User: The target is 2-phospho-L-lactate guanylyltransferase: MQATAYTYDPATRSGSVLLDDGTPLPFDAEAFDAGGLRLLRPGQRVRIETETETGTENGAETGTGAEGGRRRVTLVTLQTF
The starting antibody Fv, numbered sequentially along each chain, is: VH: QVQLKESGPGLVAPSQSLSITCTVSGFSDDDYFDHWVRQPPGKGLEWLGMMFDDGTTFYNSALKSRLSISKDNSKSQVFLKMNSLQTDDTAMYYCASSESEELLTMLYWGQGTSVTVSS VL: DIVMTQSPSSLAMSVGQKVTMNCKSSQSLFLSNDKKNFLAWYQQKPGQSPKLLIYFASTRESGVPDRFIGSGSGTDFTLTISSVEAEDLADYFCQQIFQASLTFGGGTKVEIK

Here is the predicted structure of the unmutated complex.
């Protein structure tokens, strides 16, 4: 799916993206490194992959996500045509 | 020395469209984003929308059916269009810019342009 | 949308007094990987454009005096002016920058007696 890069910290290689509805999703270094990018600029269009985490102990999201489950970003990479 | 300046029509009749131009200068690179904010007389600030440098836009959800943000990079101009104006759209309209490292903070502001919607 | 609620709506203080104003969000503004609260504070003096004071809840923008102190996390945030000065006569707005649609609080008007 597509998103817009929002934040990126080069020291941790982690940050967040905005979905097209404006909802933020965080990503960690594993997801970033999997995409083969050297860095990420805010405003950059990216392709992301996600998975739904089951049995999460983190409690409810703050009213985001329609399924009530937490989405985890597993890949952040350049868009391909 | 970043500068933003809004230019608008001043007075608009009800049901007409508003068009405002923000002229941007003084940025040394293209890692900035543009916002539009309005303020009715004596009232608070209302965010209208933003545009990233690749042209991706996000809008105030309550107003998005009436709003359009566009740009002309050759002139360093950003445009706000709002359709179907009513008297409660009377406000000061600002353009503002965020720096890329502090994404979505509105560090630089124009002086604003006053828009009155009246017969 | 995230609703931002500011209190009080107005207050009046004498020079040298401590000013405290609050901002509450309808959901958490904390992003776990960034480890930051995505909240900003703006000052708007009469007849002027807004000015960024504080971002990430507690980081002062360059040139902002030390008397302006941002604090709080999650859903509850505070702007404090440790010893108010005459030039602090302004409206103060919080804003969440956590998600689009970016939303402002209703503002707190600070008057100097």
């Amino acid at each position: 799916m597509q998103a817009t890069a929002y934040t990126y910290d080069p020291a941790t290689r982690s940050g967040s993206v905005l979905l097209d509805d404006g909802t933020p999703l965080p990503f960690d270094a594993e997801a970033f490194d999997a995409g083969g990018l050297r860095l990420l600029r805010p405003g950059q269009r990216v392709r992301i992959e996600t998975e739904t985490e089951t049995g999460t102990e983190n409690g409810a999201e703050t009213g985001t996500g329609a399924e009530g489950g937490r989405r985890r970003v597993t890949l952040v990479t350049l868009q391909t045509f | 020395q970043v500068q933003l300046k809004e230019s608008g029509p001043g007075l608009v009749a009800p049901s007409q469209s508003l068009s405002i131009t923000c002229t941007v200068s003084g940025f040394s690179d293209d890692d900035y984003f543009d916002h539009w904010v309005r303020q009715p007389p004596g009232k608070g600030l209302e965010w209208l929308g933003m545009m990233f440098d690749d042209g991706t836009t996000f809008y105030n959800s309550a107003l998005k059916s009436r709003l359009s943000i566009s740009k002309d990079n050759s002139k360093s101009q950003v445009f706000l269009k709002m359709n179907s104006l009513q008297t409660d759209d009377t406000a000061m309209y600002y353009c503002a810019s965020s720096e890329s490292e502090e994404l979505l903070t509105m560090l630089y502001w124009g002086q604003g342009t006053s828009v009155t919607v009246s017969s | 949308d995230i609703v931002m609620t500011q209190s009080p709506s107005s207050l009046a203080m004498s020079v040298g007094q401590k000013v405290t104003m609050n901002c509450k969000s309808s959901q958490s503004l904390f992003l776990s990987n960034d480890k930051k609260n995505f909240l900003a504070w703006y000052q708007q003096k009469p007849g002027q454009s807004p000015k960024l004071l504080i971002y990430f809840a507690s980081t002062r923008e360059s040139g902002v005096p030390d008397r302006f102190i941002g604090s709080g996390s999650g859903t509850d945030f505070t702007l404090t002016i440790s010893s108010v000065e005459a030039e602090d006569l302004a409206d103060y707005f919080c804003q969440q920058i956590f998600q689009a649609s970016l939303t402002f609080g209703g503002g707190t008007k600070v008057e100097i007696k």

Expert: All structures and effects described here come from computational prediction, with no binding measurements behind them.

User: What does light-chain S32Y in CDR-L1 do?

Expert: S32 has no lasting contact with the target, yet the mutation is predicted to be very harmful. Tyrosine finds no partner either, the binder shifts, and light-chain F38 loses target Y6. The bulky ring may disturb the loop.

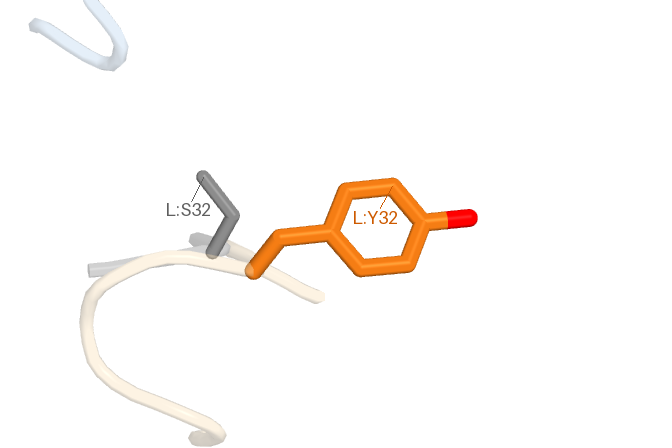
Light-chain S32Y with the old binder overlaid on the new pose, the old side chain gray and the new orange; target residues, blue in the close-ups, are too distant to appear here. In every panel, a dashed line is a polar contact in that particular model; a bond that most other predictions lack is treated as absent in the text.

User: What about heavy-chain T56E with light-chain S32L/I97L?

Expert: T56, in CDR-H2, grazes target T4 and R45, S32 is free, and the backbone of I97, in CDR-L3, hydrogen-bonds to target Y6. The predicted effect is strongly negative. No reliable placement emerges, so the cause cannot be traced.

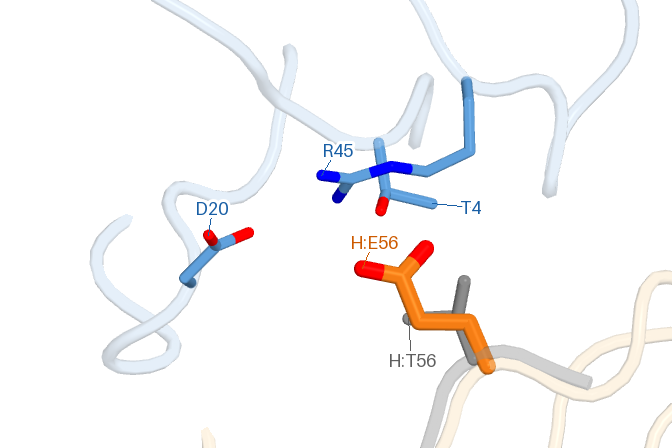
Heavy-chain T56E overlaid on the parent pose, with target T4, D20 and R45.

User: And heavy-chain D31N with light-chain L31Y/F98I?

Expert: D31, in CDR-H1, brushes target R41, while L31 and F98 both rest against target P24. This set is predicted to be very harmful, leaving the docking uncertain. Reshaping both hydrophobic partners of that proline may be responsible, though neither mutation is isolated.

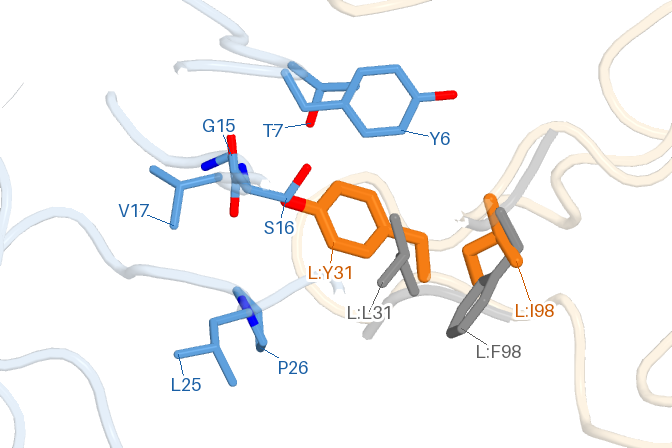
Light-chain L31Y/F98I overlaid on the parent pose, with target Y6, T7, S16 and P26.

User: How does heavy-chain F33V with light-chain N33D/F98W fare?

Expert: F33 covers target P42 and G43, N33 touches target P26 and hydrogen-bonds to the F27 backbone, and F98 meets target P24. Their replacement has a large negative predicted effect. Without a trustworthy complex, the blame could lie with any of them.

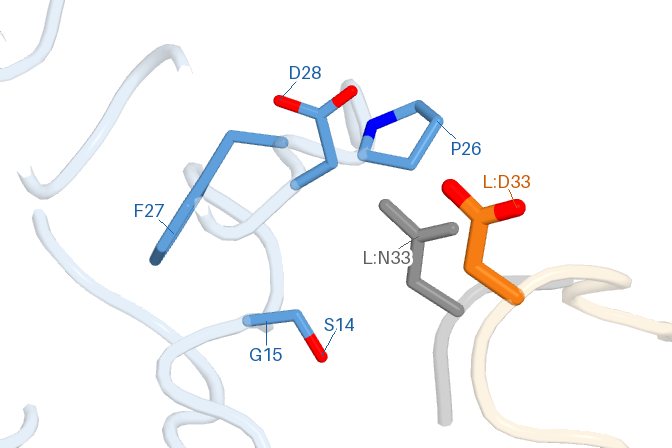
Light-chain N33D with target G15, P26, F27 and D28.

User: What happens with heavy-chain F52L/T56Y in CDR-H2?

Expert: F52 lies against target T4, L18 and G43, and T56 skims T4 and R45. The pair is predicted to be harmful. The binder moves, bringing both new residues to target R41 and the tyrosine also to P42. Heavy-chain F33 loses target P42 and light-chain Q99 loses target P24, suggesting that the new contacts are a poor trade.

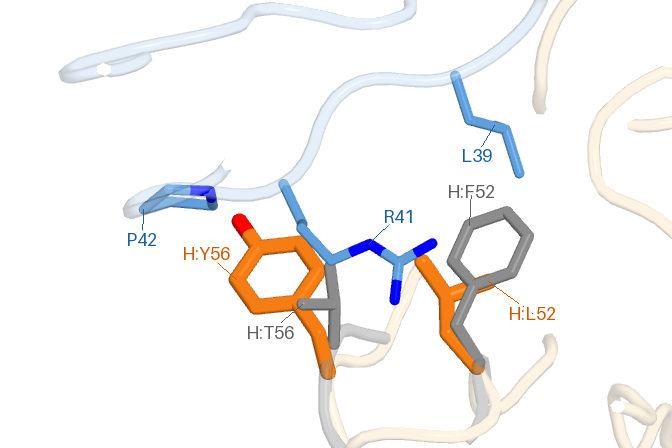
Heavy-chain F52L/T56Y with the old binder overlaid on the new pose, beside target L39, R41 and P42.

User: And heavy-chain F58L alone?

Expert: F58, also in CDR-H2, spans target L18, D20 and G22. Leucine is predicted to be very harmful, and no dependable pose remains. This patch probably needs a broad, flat ring, which a smaller branched side chain cannot imitate.

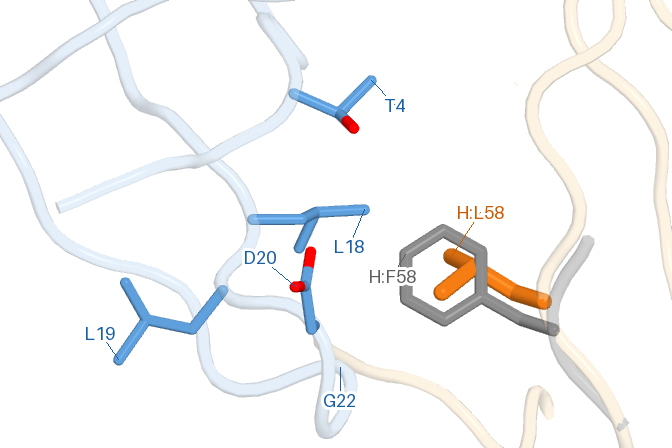
Heavy-chain F58L with target T4, L18, D20 and G22.

User: What about heavy-chain F33H with light-chain N33S?

Expert: F33 contacts target P42 and G43, while N33 meets target P26 and bonds to the F27 backbone. The predicted effect is positive, and this variant becomes the parent sequence. Histidine retains P42. Serine keeps P26 and now touches and hydrogen-bonds to the target G15 backbone, while light-chain L31 gains target S16. The shorter side chain may let CDR-L1 settle closer, although the two mutations share the credit.

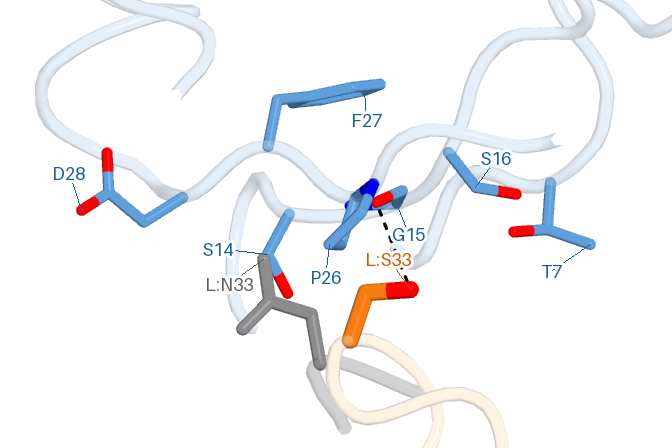
Light-chain N33S with target G15, S16, P26 and F27.

User: What does heavy-chain F52Y do?

Expert: In the new parent sequence, F52 sits against target T4, P42 and G43. Adding a hydroxyl is predicted to be very harmful. Tyrosine touches the same residues, so the contacts do not explain this. One possibility is that the hydroxyl is enclosed without a hydrogen-bond partner.

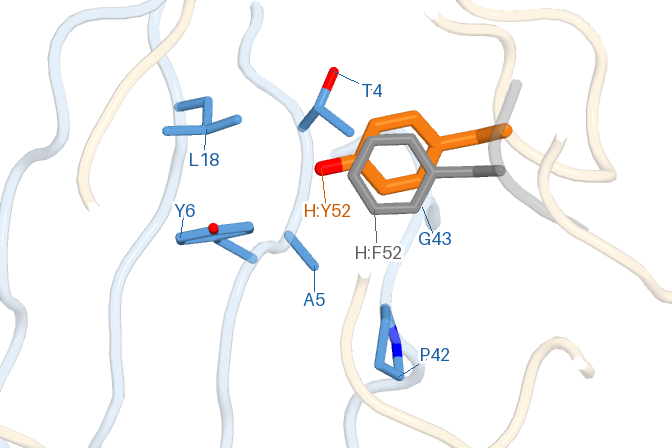
Heavy-chain F52Y with target T4, L18, P42 and G43.

User: And heavy-chain F52L by itself?

Expert: Starting from the same contacts with target T4, P42 and G43, the predicted effect is negative. Leucine keeps T4 and G43 but loses P42. It presumably fills the site less completely than phenylalanine.

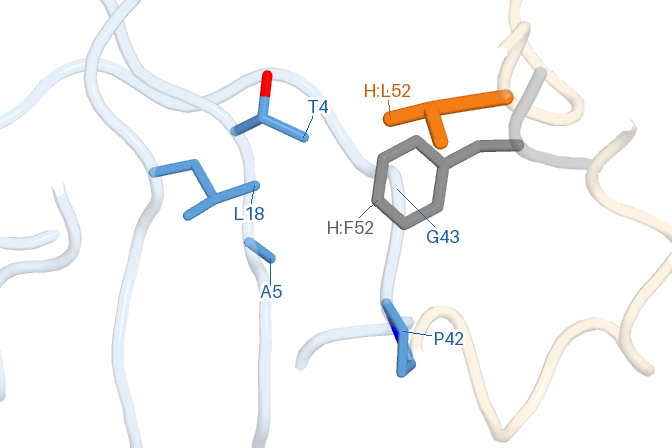
Heavy-chain F52L with target T4, P42 and G43.

User: How about heavy-chain F52Y/F58Y with light-chain S33Y?

Expert: F52 has the contacts just described, F58 covers target T4, L18, D20 and G22, and S33 bonds to target G15 beside P26. Together the tyrosines are predicted to be very harmful, and the binder cannot be placed reliably. F52Y is costly alone, so this says little about the other two.

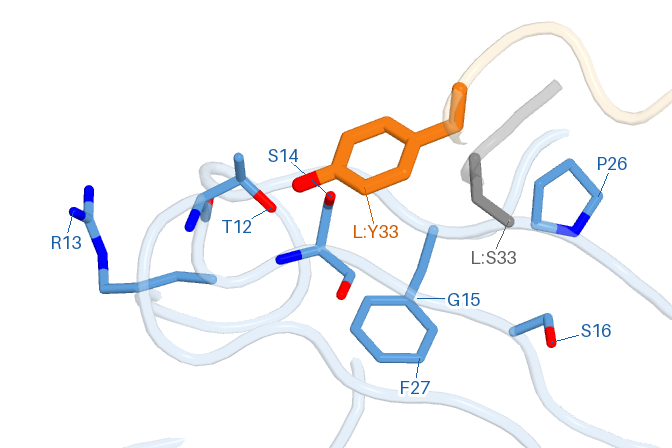
Light-chain S33Y overlaid on the parent pose, with target S14, G15 and P26.

User: What about light-chain S33L/D34E?

Expert: S33 touches target G15 and P26, bonding to the G15 backbone, and D34 hydrogen-bonds to target T7. The predicted effect is negative. Leucine reaches target P26, F27 and D28 but gives up the G15 bond, while glutamate keeps the T7 bond and touches G15. Light-chain L31 loses target S16 and light-chain F38 loses target Y6, so the longer side chains may displace the loop.

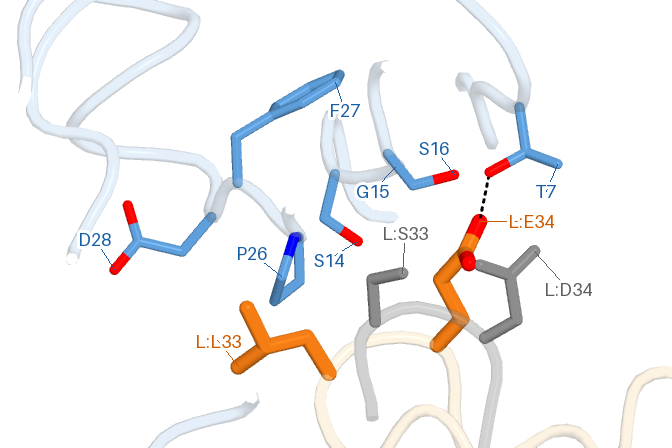
Light-chain S33L/D34E with target T7, G15, P26, F27 and D28.

User: And heavy-chain D54T?

Expert: D54, in CDR-H2, rests against target G43. Threonine is predicted to be helpful and joins the parent sequence. It keeps that contact and adds a hydrogen bond to the G43 backbone. A small neutral hydroxyl likely suits this exposed backbone better than a carboxylate does.

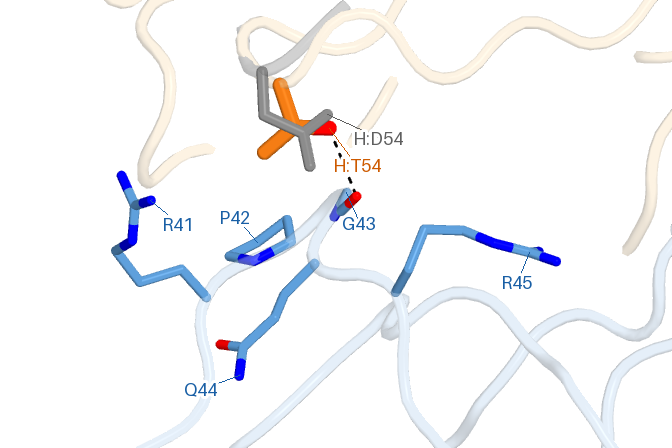
Heavy-chain D54T with target R41, P42, G43 and Q44.

User: What follows from heavy-chain T54I with light-chain A100E?

Expert: T54 bonds to target G43, and A100, in CDR-L3, shares a backbone hydrogen bond with target G22. The predicted effect is strongly negative, and both bonds disappear. Isoleucine touches target G43 and Q44 but has no hydroxyl. Glutamate only grazes target D20, D21 and G22, where like charges may repel it. Heavy-chain T56 gains target G43, but it and F52 lose T4, and F58 loses D20.

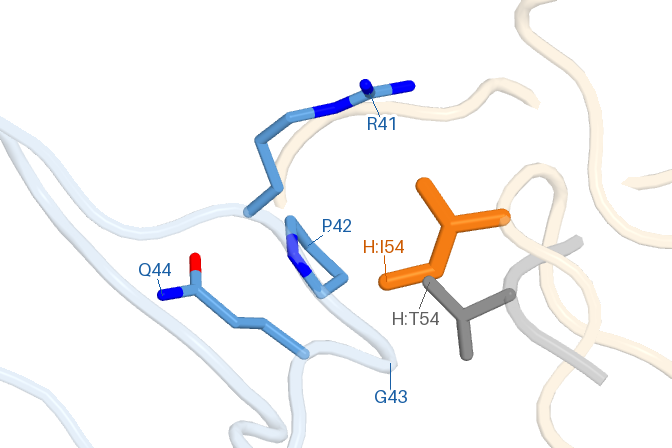
Heavy-chain T54I with target P42, G43 and Q44.

User: How does heavy-chain H33V/F52V do?

Expert: H33 touches target P42, and F52 touches target T4, P42 and G43. The valines are predicted to be very harmful. V33 has no stable contact and V52 retains only G43, while heavy-chain T54 and T56 lose packing against target G43 and T4, respectively. Removing both rings probably leaves this surface underfilled.

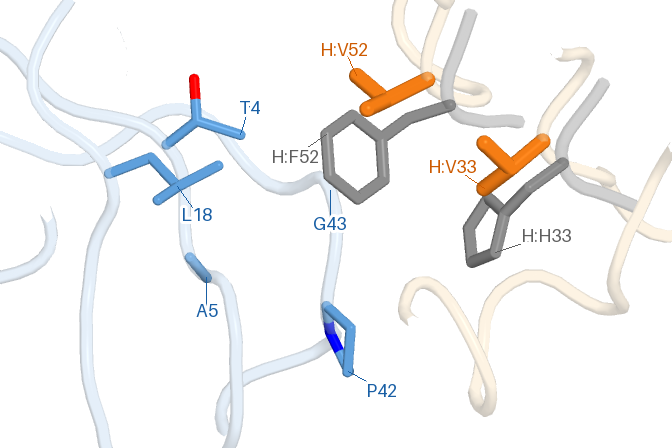
Heavy-chain H33V/F52V with target T4, P42 and G43.

User: What about heavy-chain T56V/T105A with light-chain A100L?

Expert: T56 touches target T4 and bonds to the G43 backbone, T105 in CDR-H3 has no regular partner, and A100 bonds to target G22. This combination is predicted to be helpful and becomes the parent sequence. V56 trades the old contacts for target R45, and A105 remains free. L100 preserves the backbone bond and reaches target L18, while heavy-chain L103 gains target T7. Added hydrophobic packing is a plausible reason, but no mutation is isolated.

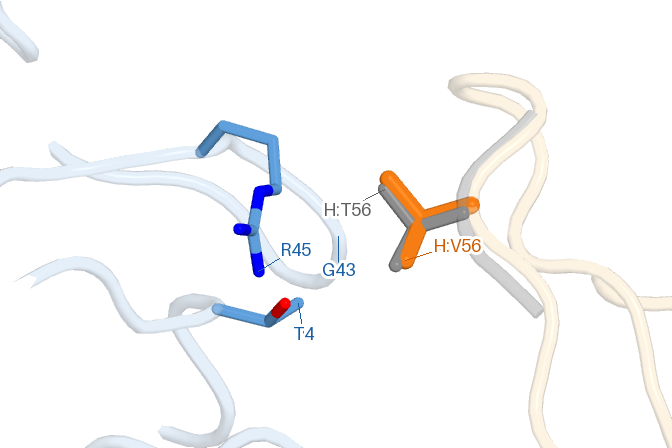
Heavy-chain T56V with target T4, G43 and R45.

User: And heavy-chain F58Y with light-chain L31V/S33K?

Expert: F58 covers target T4, L18, D20 and G22, L31 touches target S16 and P24, and S33 bonds to target G15 beside P26. The set is predicted to be harmless but brings no gain, so the parent sequence stays. Tyrosine keeps the ring contacts and hydrogen-bonds to target T4 and the L18 and L19 backbones. Lysine swaps the G15 bond for a salt bridge with target D28. However, V31 loses contact and light-chain D34 releases target T7, so gains and losses may cancel.

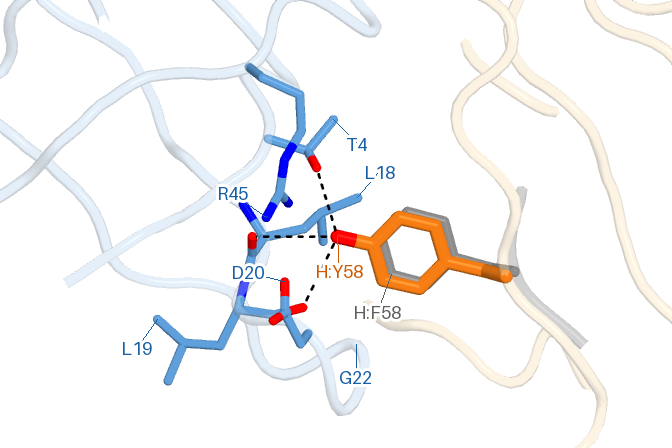
Heavy-chain F58Y with target T4, L18, L19 and D20.

User: What does heavy-chain V56N with light-chain S32G/F38H do?

Expert: V56 leans on target R45, S32 now brushes target P26, and F38, in CDR-L1, lies against target Y6 and T7. The predicted effect is strongly negative. Asparagine keeps R45 and bonds to the target G43 backbone, but glycine has no lasting contact and histidine only skims T7. Heavy-chain L103 loses target Y6 and T7, and light-chain D34 loses its T7 bond. Disrupted packing around Y6 and T7 seems the likeliest cause, though a more flexible loop could contribute.

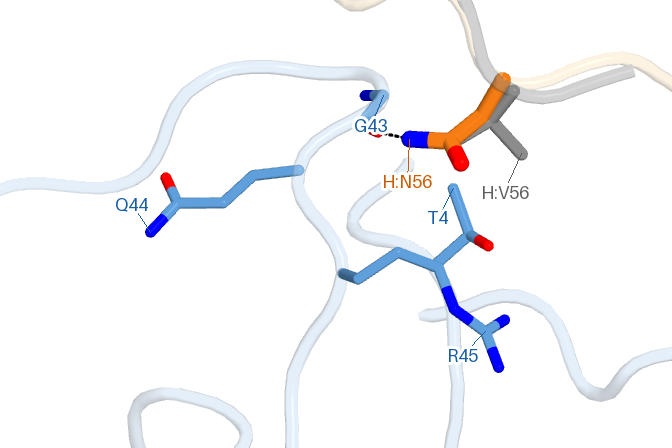
Heavy-chain V56N with target T4, G43 and R45.

User: Which design is best overall?

Expert: The best carries heavy-chain F33H/D54T/T56V/T105A and light-chain N33S/A100L. It is predicted to be far better than the start, with a confidently modelled interface.

Its sequence is: VH: QVQLKESGPGLVAPSQSLSITCTVSGFSDDDYHDHWVRQPPGKGLEWLGMMFDTGVTFYNSALKSRLSISKDNSKSQVFLKMNSLQTDDTAMYYCASSESEELLAMLYWGQGTSVTVSS VL: DIVMTQSPSSLAMSVGQKVTMNCKSSQSLFLSSDKKNFLAWYQQKPGQSPKLLIYFASTRESGVPDRFIGSGSGTDFTLTISSVEAEDLADYFCQQIFQLSLTFGGGTKVEIK

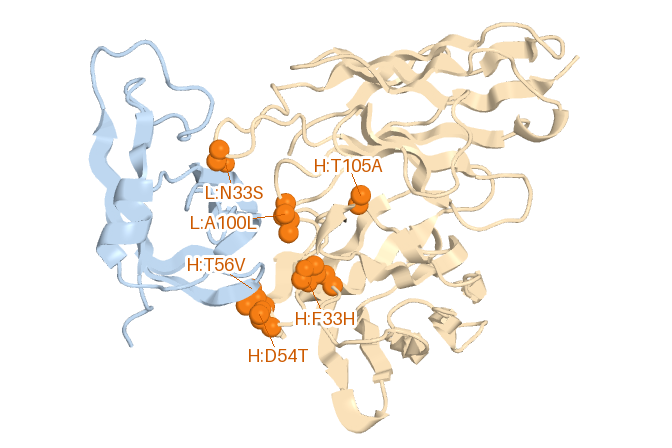
The final complex, with the target pale blue, the binder pale orange and side chains that differ from the start shown as orange spheres.

User: What does this target want from a binder?

Expert: The predictions favor closely fitted hydrophobic side chains alongside hydrogen bonds to exposed target backbone. On the heavy chain, position 52 prefers phenylalanine against target T4, L18, P42 and G43. Position 58 needs an aromatic ring over target L18, D20 and G22, and tyrosine appears tolerable there. Threonine suits position 54 by bonding to target G43, while D53 forms a salt bridge with target R41 and V56 meets target R45.

Heavy-chain L103 and L104 and light-chain F38 supply hydrophobic cover for target Y6, supported by hydrogen bonds from light-chain I97 to target Y6 and from D34 to target T7. Light-chain L31, F98 and Q99 surround target P24. Small, polar light-chain S33 fits beside target G15, and light-chain L100 reaches target L18 while keeping its backbone bond to G22.

The predictions argue against tyrosine or smaller side chains at heavy-chain 52, leucine at heavy-chain 58, and tyrosine at light-chain 32. With less certainty, because the evidence comes from combined mutations, they also discourage an acid at light-chain 100 near target D20 and D21, and any weakening of the packing around target Y6 and T7.